# Designing a minibinder against an enterobacterial oxidoreductase

The target is an NAD(P)H-dependent oxidoreductase from Enterobacterales, possibly a single domain of it. The site spans helices and loops, mixing nonpolar and charged side chains.

Target sequence: MNKIIGLTGVMSTPSRTEGLVGHLTEAFVSQTGYEHSFINLKDFGESLPLAKTFTDLDQNARKRVDEIINADALIIGVPTWNAGYPGIFKHLFDLIPLDALVNKPVMLSATGGSDRHALMPEYQLRPLFTYLRTRVATTTLFATTNDFDGNQCSPEFENRMLRAVDELKALVH

Starting binder, 74 residues: MSDHEPITESELSMLDFSVFYVQTMAPKLAAGELSDDQRAAVARHRRKARSLVRRLDNLPGPEVDLLRAEALAL

Folding the sequences together gives this model.
Amino acid sequence: MNKIIGLTGVMSTPSRTEGLVGHLTEAFVSQTGYEHSFINLKDFGESLPLAKTFTDLDQNARKRVDEIINADALIIGVPTWNAGYPGIFKHLFDLIPLDALVNKPVMLSATGGSDRHALMPEYQLRPLFTYLRTRVATTTLFATTNDFDGNQCSPEFENRMLRAVDELKALVH
Amino acid sequence: MSDHEPITESELSMLDFSVFYVQTMAPKLAAGELSDDQRAAVARHRRKARSLVRRLDNLPGPEVDLLRAEALAL
Repeated sequence: MNKIIGLTGVMSTPSRTEGLVGHLTEAFVSQTGYEHSFINLKDFGESLPLAKTFTDLDQNARKRVDEIINADALIIGVPTWNAGYPGIFKHLFDLIPLDALVNKPVMLSATGGSDRHALMPEYQLRPLFTYLRTRVATTTLFATTNDFDGNQCSPEFENRMLRAVDELKALVH
Repeated sequence: MSDHEPITESELSMLDFSVFYVQTMAPKLAAGELSDDQRAAVARHRRKARSLVRRLDNLPGPEVDLLRAEALAL
């Protein structure tokens, strides 16, 4: 069974970023029939922020890593904190070798308070996931409150979202 | 007594991850479902685990014993 994971790069819930990841994942699933699940960074438990190396991750955290590595595709969403993605999100990817996600289809998204940081997905998320050798959908998504209020997309953002979904579909086959 | 160099913390972490990765990918490898790049990554991690496993010979503990057994079974 093909599966997609929506990964939200925060420790807290609820959040608009979780809502965005959920919306993107549902759009992909409705067109593909993929099995899906969601992971928030809090789901890794306390061993994640405390870990110095992969060895320090407990069984629960390793289960989340296993799910990410086994997924057939990932939808990534992060909030914009201090003009970038949260440090704890980067920390997760520092604990695993760069080839663990080789060839993984990925869609990248972020939320922010204003358009000031609209290029953060391009300048920070894409270089990271390209370095990890994932297959990144060409269209990245940045959502202000005007673009996605937690429940509904603006028409312009919806069109961009559907383009990114089509691109991710092409990467899984 | 083993003549192998003692494992560093970094090498232990890499060994642990390599075993984890090979085990994680094993069902899809057996099913022929991995890309060429993913199969290459599995092969690299298997080789890395084999190259490091003997450095566990002098370390005590049930967690180390388990990791050594898992690495040898790859």

All structures here are models, and every effect on binding is a computed estimate that no experiment has checked.

The binder meets the site mainly through two helices. Each candidate modifies the current lead, initially the starting binder, and is compared with it. Replacements always refer to binder residues.

## Candidate 1

Q: What does R44->K do in helix 2?

A: Predicted affinity holds about level, so the lead stands. Lysine keeps the salt bridge to target D99 and no longer sits near the like-charged target R133. Either positive side chain seems adequate.

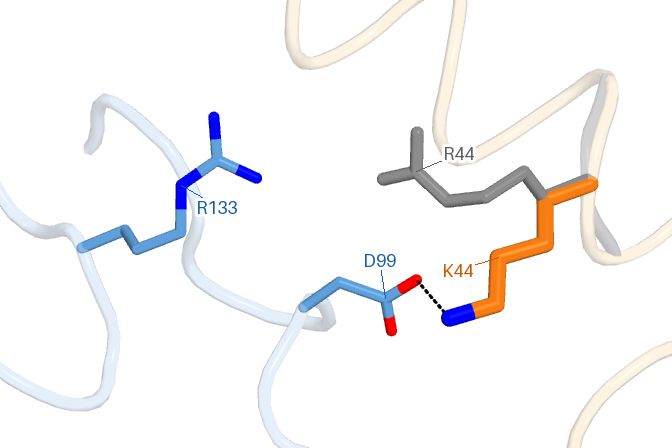
R44->K near target D99 and R133, with the old side chain gray, the new one orange and target residues blue. Here and below, any dashes link polar atoms that lie close in one sampled model; the discussion ignores those that don't recur across predictions.

## Candidate 2

Q: How do F20->Y and D37->S fare together?

A: The calculation strongly disfavors them, and they are dropped. In helix 1, F20 lay against target F54, R62, V65 and D66; in helix 2, D37 touched target V102 and paired with R133. The variant has no reliable placement, and neither replacement can be singled out.

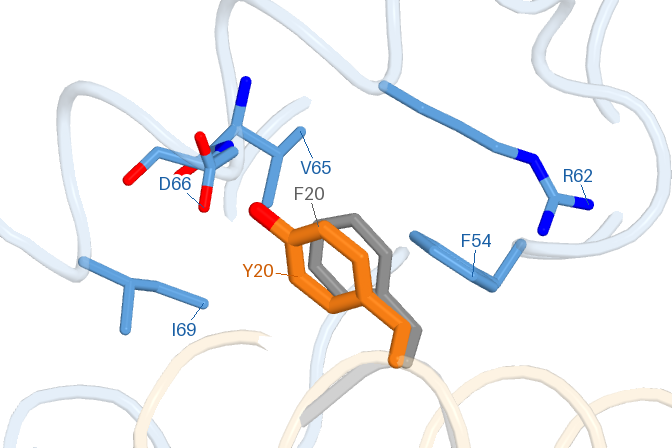
F20->Y overlaid on the earlier pose, with target F54, R62, V65 and D66.

## Candidate 3

Q: What follows from K28->A in helix 1?

A: It is predicted to bind far more weakly and is discarded. Lysine made a hydrogen bond to the target's N70 backbone and a salt bridge to D72. Alanine can make neither, which may explain why the model cannot position the binder confidently.

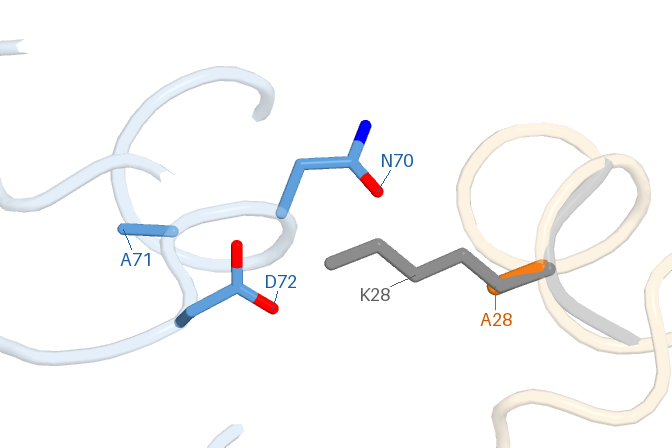
K28->A overlaid on the earlier pose, with target N70 and D72.

## Candidate 4

Q: What about M14->Q with T24->V, both in helix 1?

A: Predicted affinity rises, and this becomes the current lead. M14 touched target P97, whereas glutamine finds no stable partner. Valine stays against target D66, gives up threonine's hydrogen bond to it and contact with I69, and makes a backbone hydrogen bond to N70. Binder S35 also eases off target N103. These contacts do not readily explain the gain or apportion it.

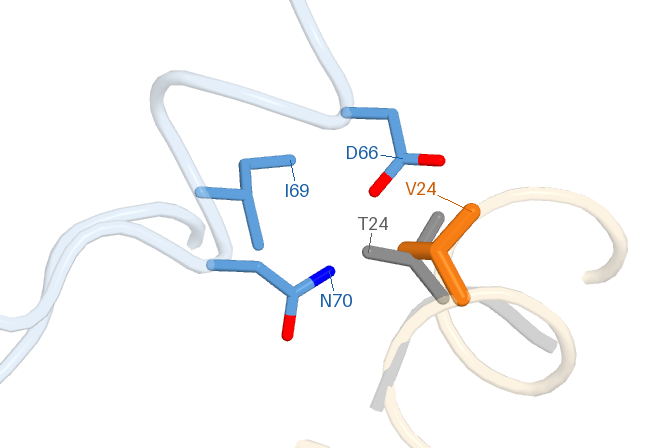
T24->V with target D66, I69 and N70.

## Candidate 5

Q: How does M25->R in helix 1 combine with R44->K?

A: The pair is predicted to destabilize the complex severely and is set aside. M25 only grazed target I69 and N70, while R44 paired with target D99. With no trustworthy model of the new complex, the cause is unclear.

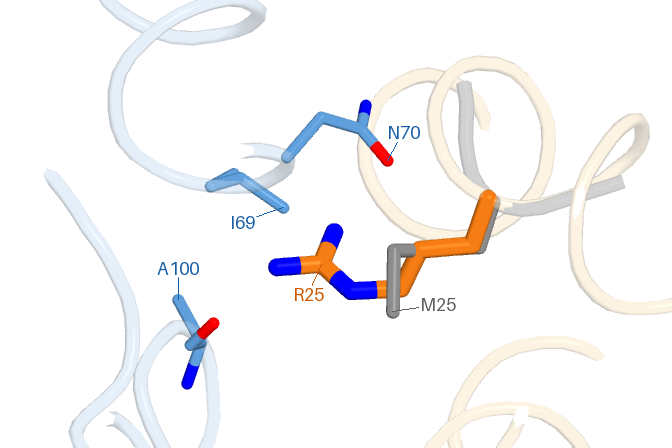
M25->R overlaid on the earlier pose, with target I69 and N70.

## Candidate 6

Q: What happens with S35->N in the loop and A41->R in helix 2?

A: Together they are expected to hurt, so the lead is unchanged. Position 35 loses its faint contact with target N103. Where alanine skimmed target D99, arginine bonds to that residue's backbone and rests against it and V102. However, binder D16 loses its hydrogen bond to T55, D37 leaves V102, and H45 leaves P97. The local gain may come at the expense of the wider fit.

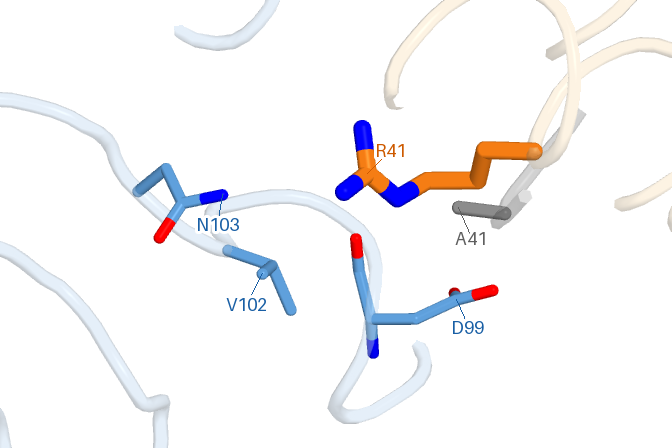
A41->R with target D99, V102 and N103.

## Candidate 7

Q: And R44->K alongside H45->F in helix 2?

A: This candidate is predicted to bind more tightly and takes the lead. Lysine again keeps the salt bridge to target D99 while clearing R133. Histidine touched target P97 and hydrogen-bonded to D99; phenylalanine lies against both. Since R44->K alone was neutral in the starting binder, the nonpolar ring, well suited to proline, is the likelier contributor, though it is never tested alone.

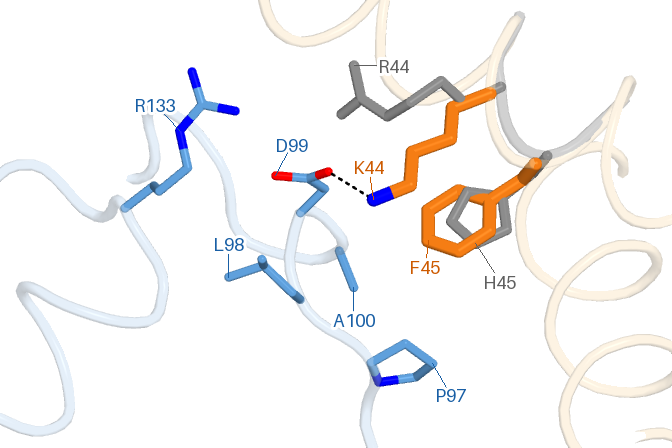
H45->F and R44->K with target P97, D99 and R133.

## Candidate 8

Q: What is the effect of F17->M in helix 1?

A: Predicted affinity falls sharply, and phenylalanine stays. Its ring reached target F54, I69, I96, P97 and A100, while methionine retains only F54 and P97. Binder M25 also loses I69, and binder E9 moves away from target D56. A flexible chain probably fills this nonpolar patch less well.

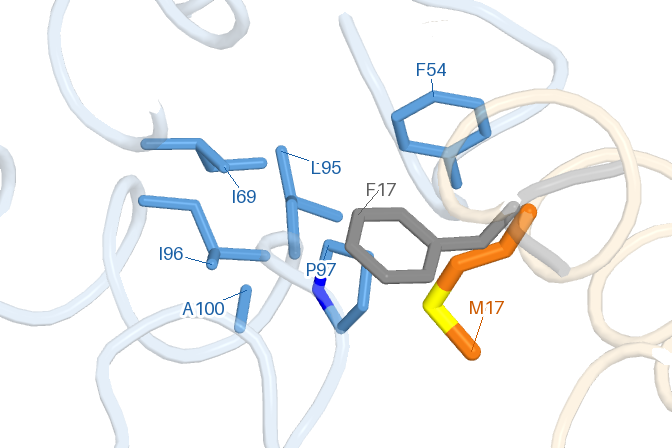
F17->M with target F54, I69, I96, P97 and A100.

## Candidate 9

Q: What does M25->R do on its own?

A: It is predicted to stabilize the complex and joins the lead. Methionine simply rested on target I69. Arginine keeps that contact and adds hydrogen bonds to the I69 backbone and N70, apparently outweighing the nearby positive charge of target K104. Binder Q38 also engages target V102, including its backbone. Candidate 5 carried both R25 and K44 but lacked F45, so context seems to matter.

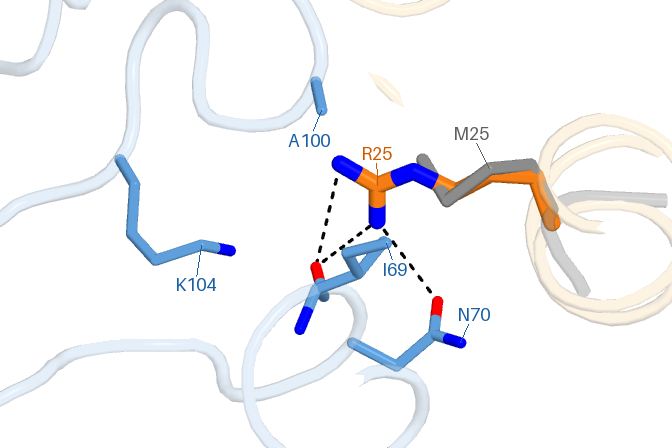
M25->R with target I69, N70 and K104.

## Candidate 10

Q: How do Y21->R and V24->K behave in helix 1?

A: Much weaker binding is predicted, and neither is kept. Y21 covered target I69 and A100, and V24 sat against D66 with a backbone hydrogen bond to N70. The variant's placement is uncertain. Long, charged side chains may suit this partly nonpolar stretch poorly, but their effects cannot be separated.

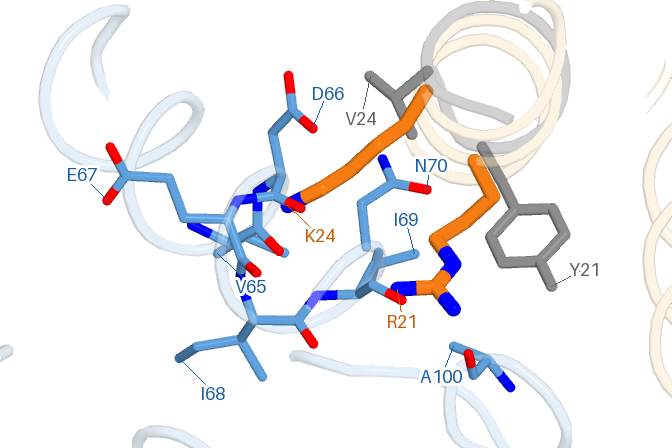
Y21->R and V24->K overlaid on the earlier pose, with target D66, I69, N70 and A100.

## Candidate 11

Q: What comes of L12->F in helix 1?

A: The calculation shows no clear preference, so leucine remains. The ring settles against target T55, which leucine only brushed, but this added contact appears to be worth little.

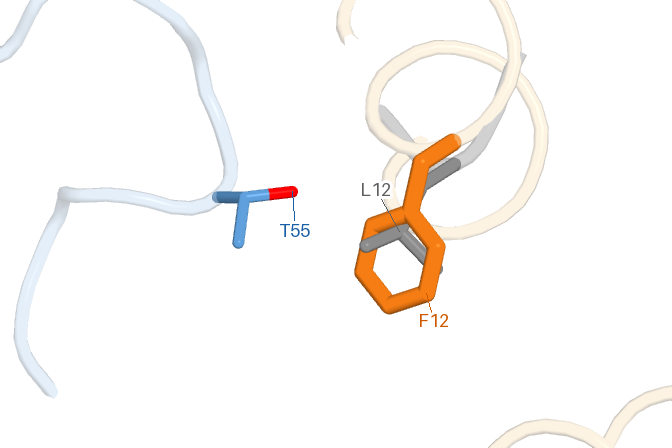
L12->F with target T55.

## Candidate 12

Q: And S13->A, next door?

A: Predicted binding is essentially unchanged, and the lead stands. Alanine touches target T53 as serine did, while binder D37 gains a hydrogen bond to target N103. The serine hydroxyl looks dispensable.

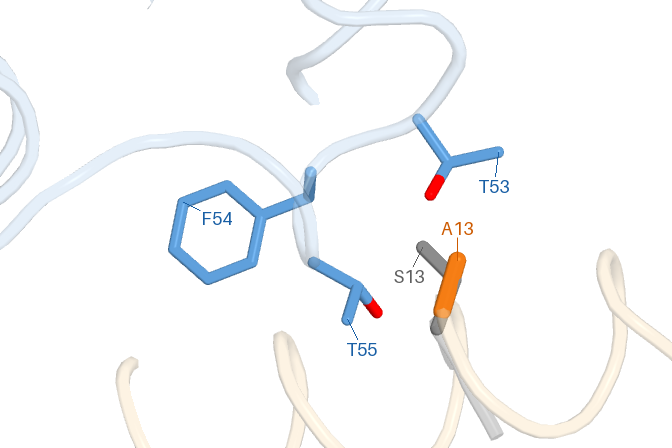
S13->A with target T53, F54 and T55.

## Candidate 13

Q: What does D37->V do in helix 2?

A: It is expected neither to help nor to hurt, and is not adopted. Valine keeps the contact with target V102 but gives up the salt bridge to R133. Either that bridge contributes little or valine's nonpolar contact compensates.

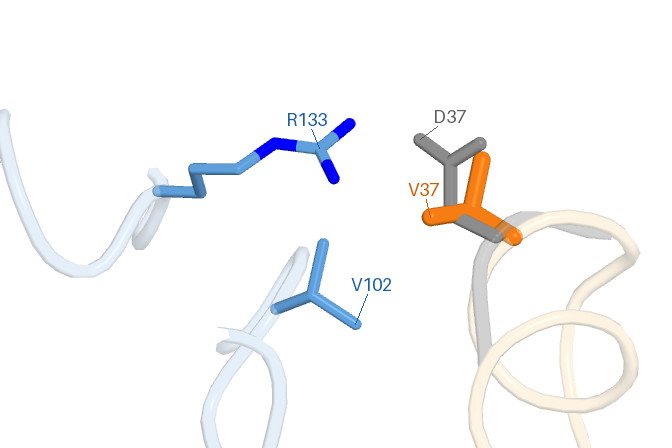
D37->V with target V102 and R133.

## Candidate 14

Q: How does Q38->N fare in the same helix?

A: It is predicted to destabilize the complex greatly, so glutamine stays. Q38 bonded to the target's V102 backbone and lay against V102 and N103; asparagine, one carbon shorter, holds no lasting contact. Binder K28 also loses its bonds to N70 and D72, and S35 its bond to N103. New packing by binder K28, K44 and F45 apparently cannot compensate.

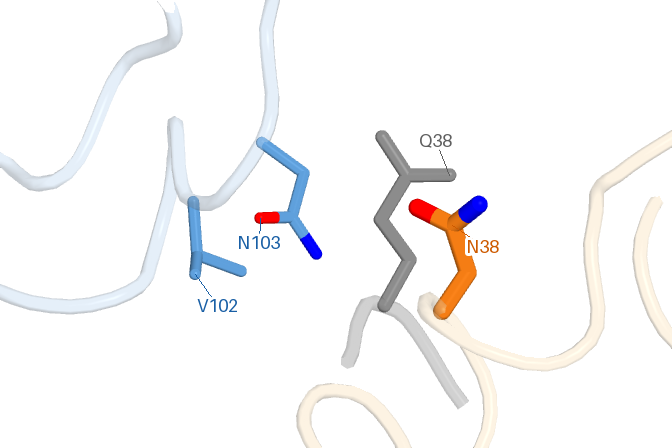
Q38->N with target V102 and N103.

## Candidate 15

Q: What happens with F17->Y?

A: Predicted affinity drops steeply, and the lead is retained. Tyrosine keeps target F54 and P97 but loses I69 and A100, although binder V24 picks up I69. The added hydroxyl probably fits this nonpolar patch poorly, so being aromatic is not enough.

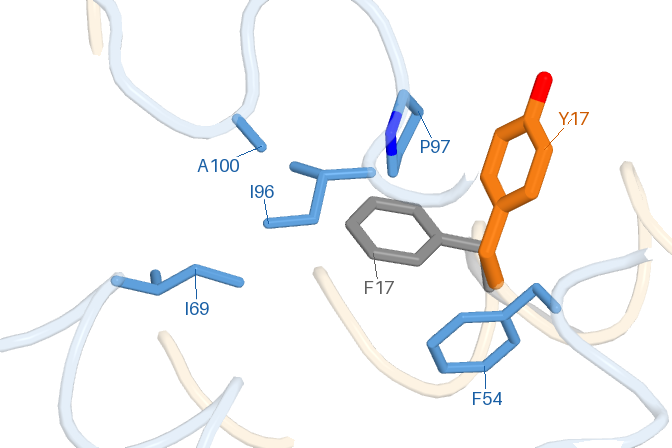
F17->Y with target F54, I69, P97 and A100.

## Candidate 16

Q: What if F17->Y comes with E9->F in helix 1?

A: The pair is heavily disfavored by the calculation and is dropped. E9 touched target T53 near the like-charged D56, and F17 occupied the nonpolar patch. No dependable bound arrangement emerges. F17->Y alone could account for this, leaving the effect of E9->F unknown.

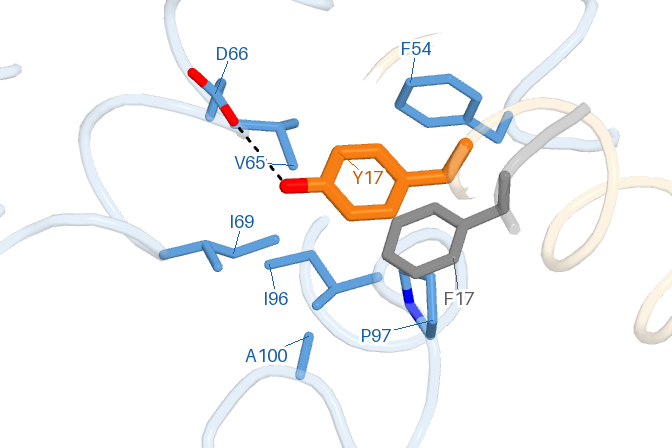
F17->Y with target F54, I69, P97 and A100.

## Candidate 17

Q: What is the effect of R25->Q?

A: The variant is predicted to bind more weakly, so arginine remains. Glutamine still touches target I69, as binder V24 now does, and avoids the like charge of target K104. Like methionine, though, it lacks arginine's hydrogen bonds to I69 and N70, suggesting that those matter more.

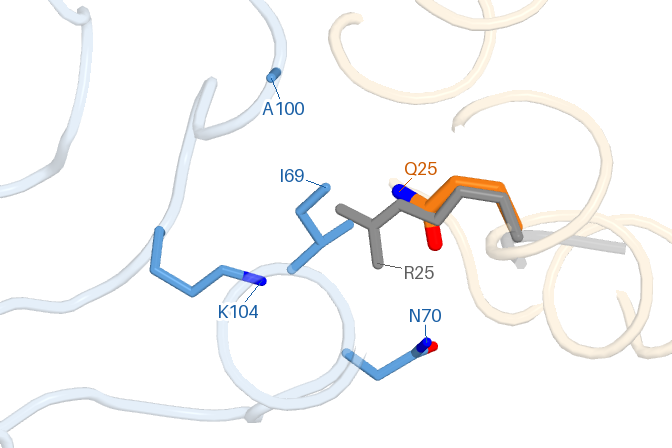
R25->Q with target I69, N70 and K104.

## Candidate 18

Q: How do V24->I and Q38->F work together?

A: Predicted affinity falls, and neither is carried forward. Isoleucine preserves valine's contacts and adds target I69. Phenylalanine keeps target N103 but loses V102 and its backbone hydrogen bond. Elsewhere, changes are mixed: binder F17 gains I96, while D37 leaves V102 and takes over from S35 in bonding to N103. Losing Q38 is a plausible cause, given candidate 14, but is not isolated here.

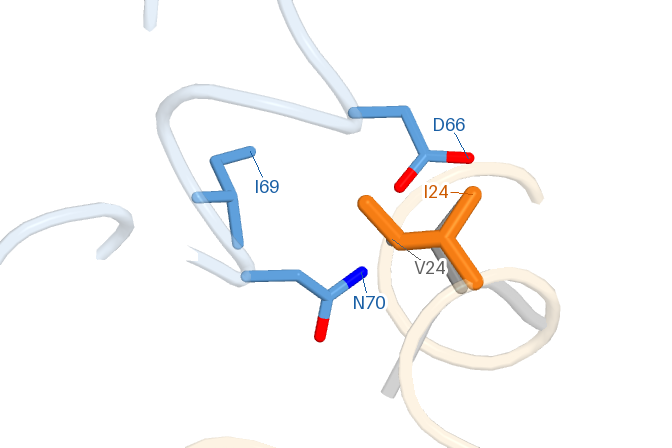
V24->I with target D66, I69 and N70.

## What this target wants

The best design is candidate 9, carrying M14->Q, T24->V, M25->R, R44->K and H45->F. Its interface is modelled with confidence, and it is predicted to bind far more tightly than the starting binder.

Final sequence: MSDHEPITESELSQLDFSVFYVQVRAPKLAAGELSDDQRAAVAKFRRKARSLVRRLDNLPGPEVDLLRAEALAL

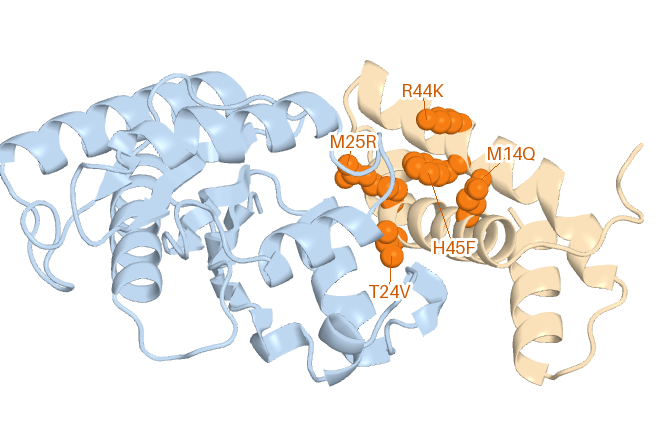
The final complex, with the target pale blue, the binder pale orange and side chains that differ from the start as orange spheres.

The predictions favor a nonpolar center with polar anchors around it. Binder F17 covers target F54, I69, P97 and A100, with F20, Y21, V24 and F45 extending the packing, though support for those comes from paired replacements. The anchors need reach and hydrogen-bond donors: R25 for target I69 and N70, K28 for N70 and D72, and Q38 for the V102 backbone. Either lysine or arginine at 44 pairs with target D99. Binder D16 bridges to target R62 but is never varied, while positions 12, 13 and 37 tolerate the single replacements tried.

The calculations argue against methionine or tyrosine at 17, shortening the side chains at 25, 28 or 38, and placing positive charges at 21 and 24 together.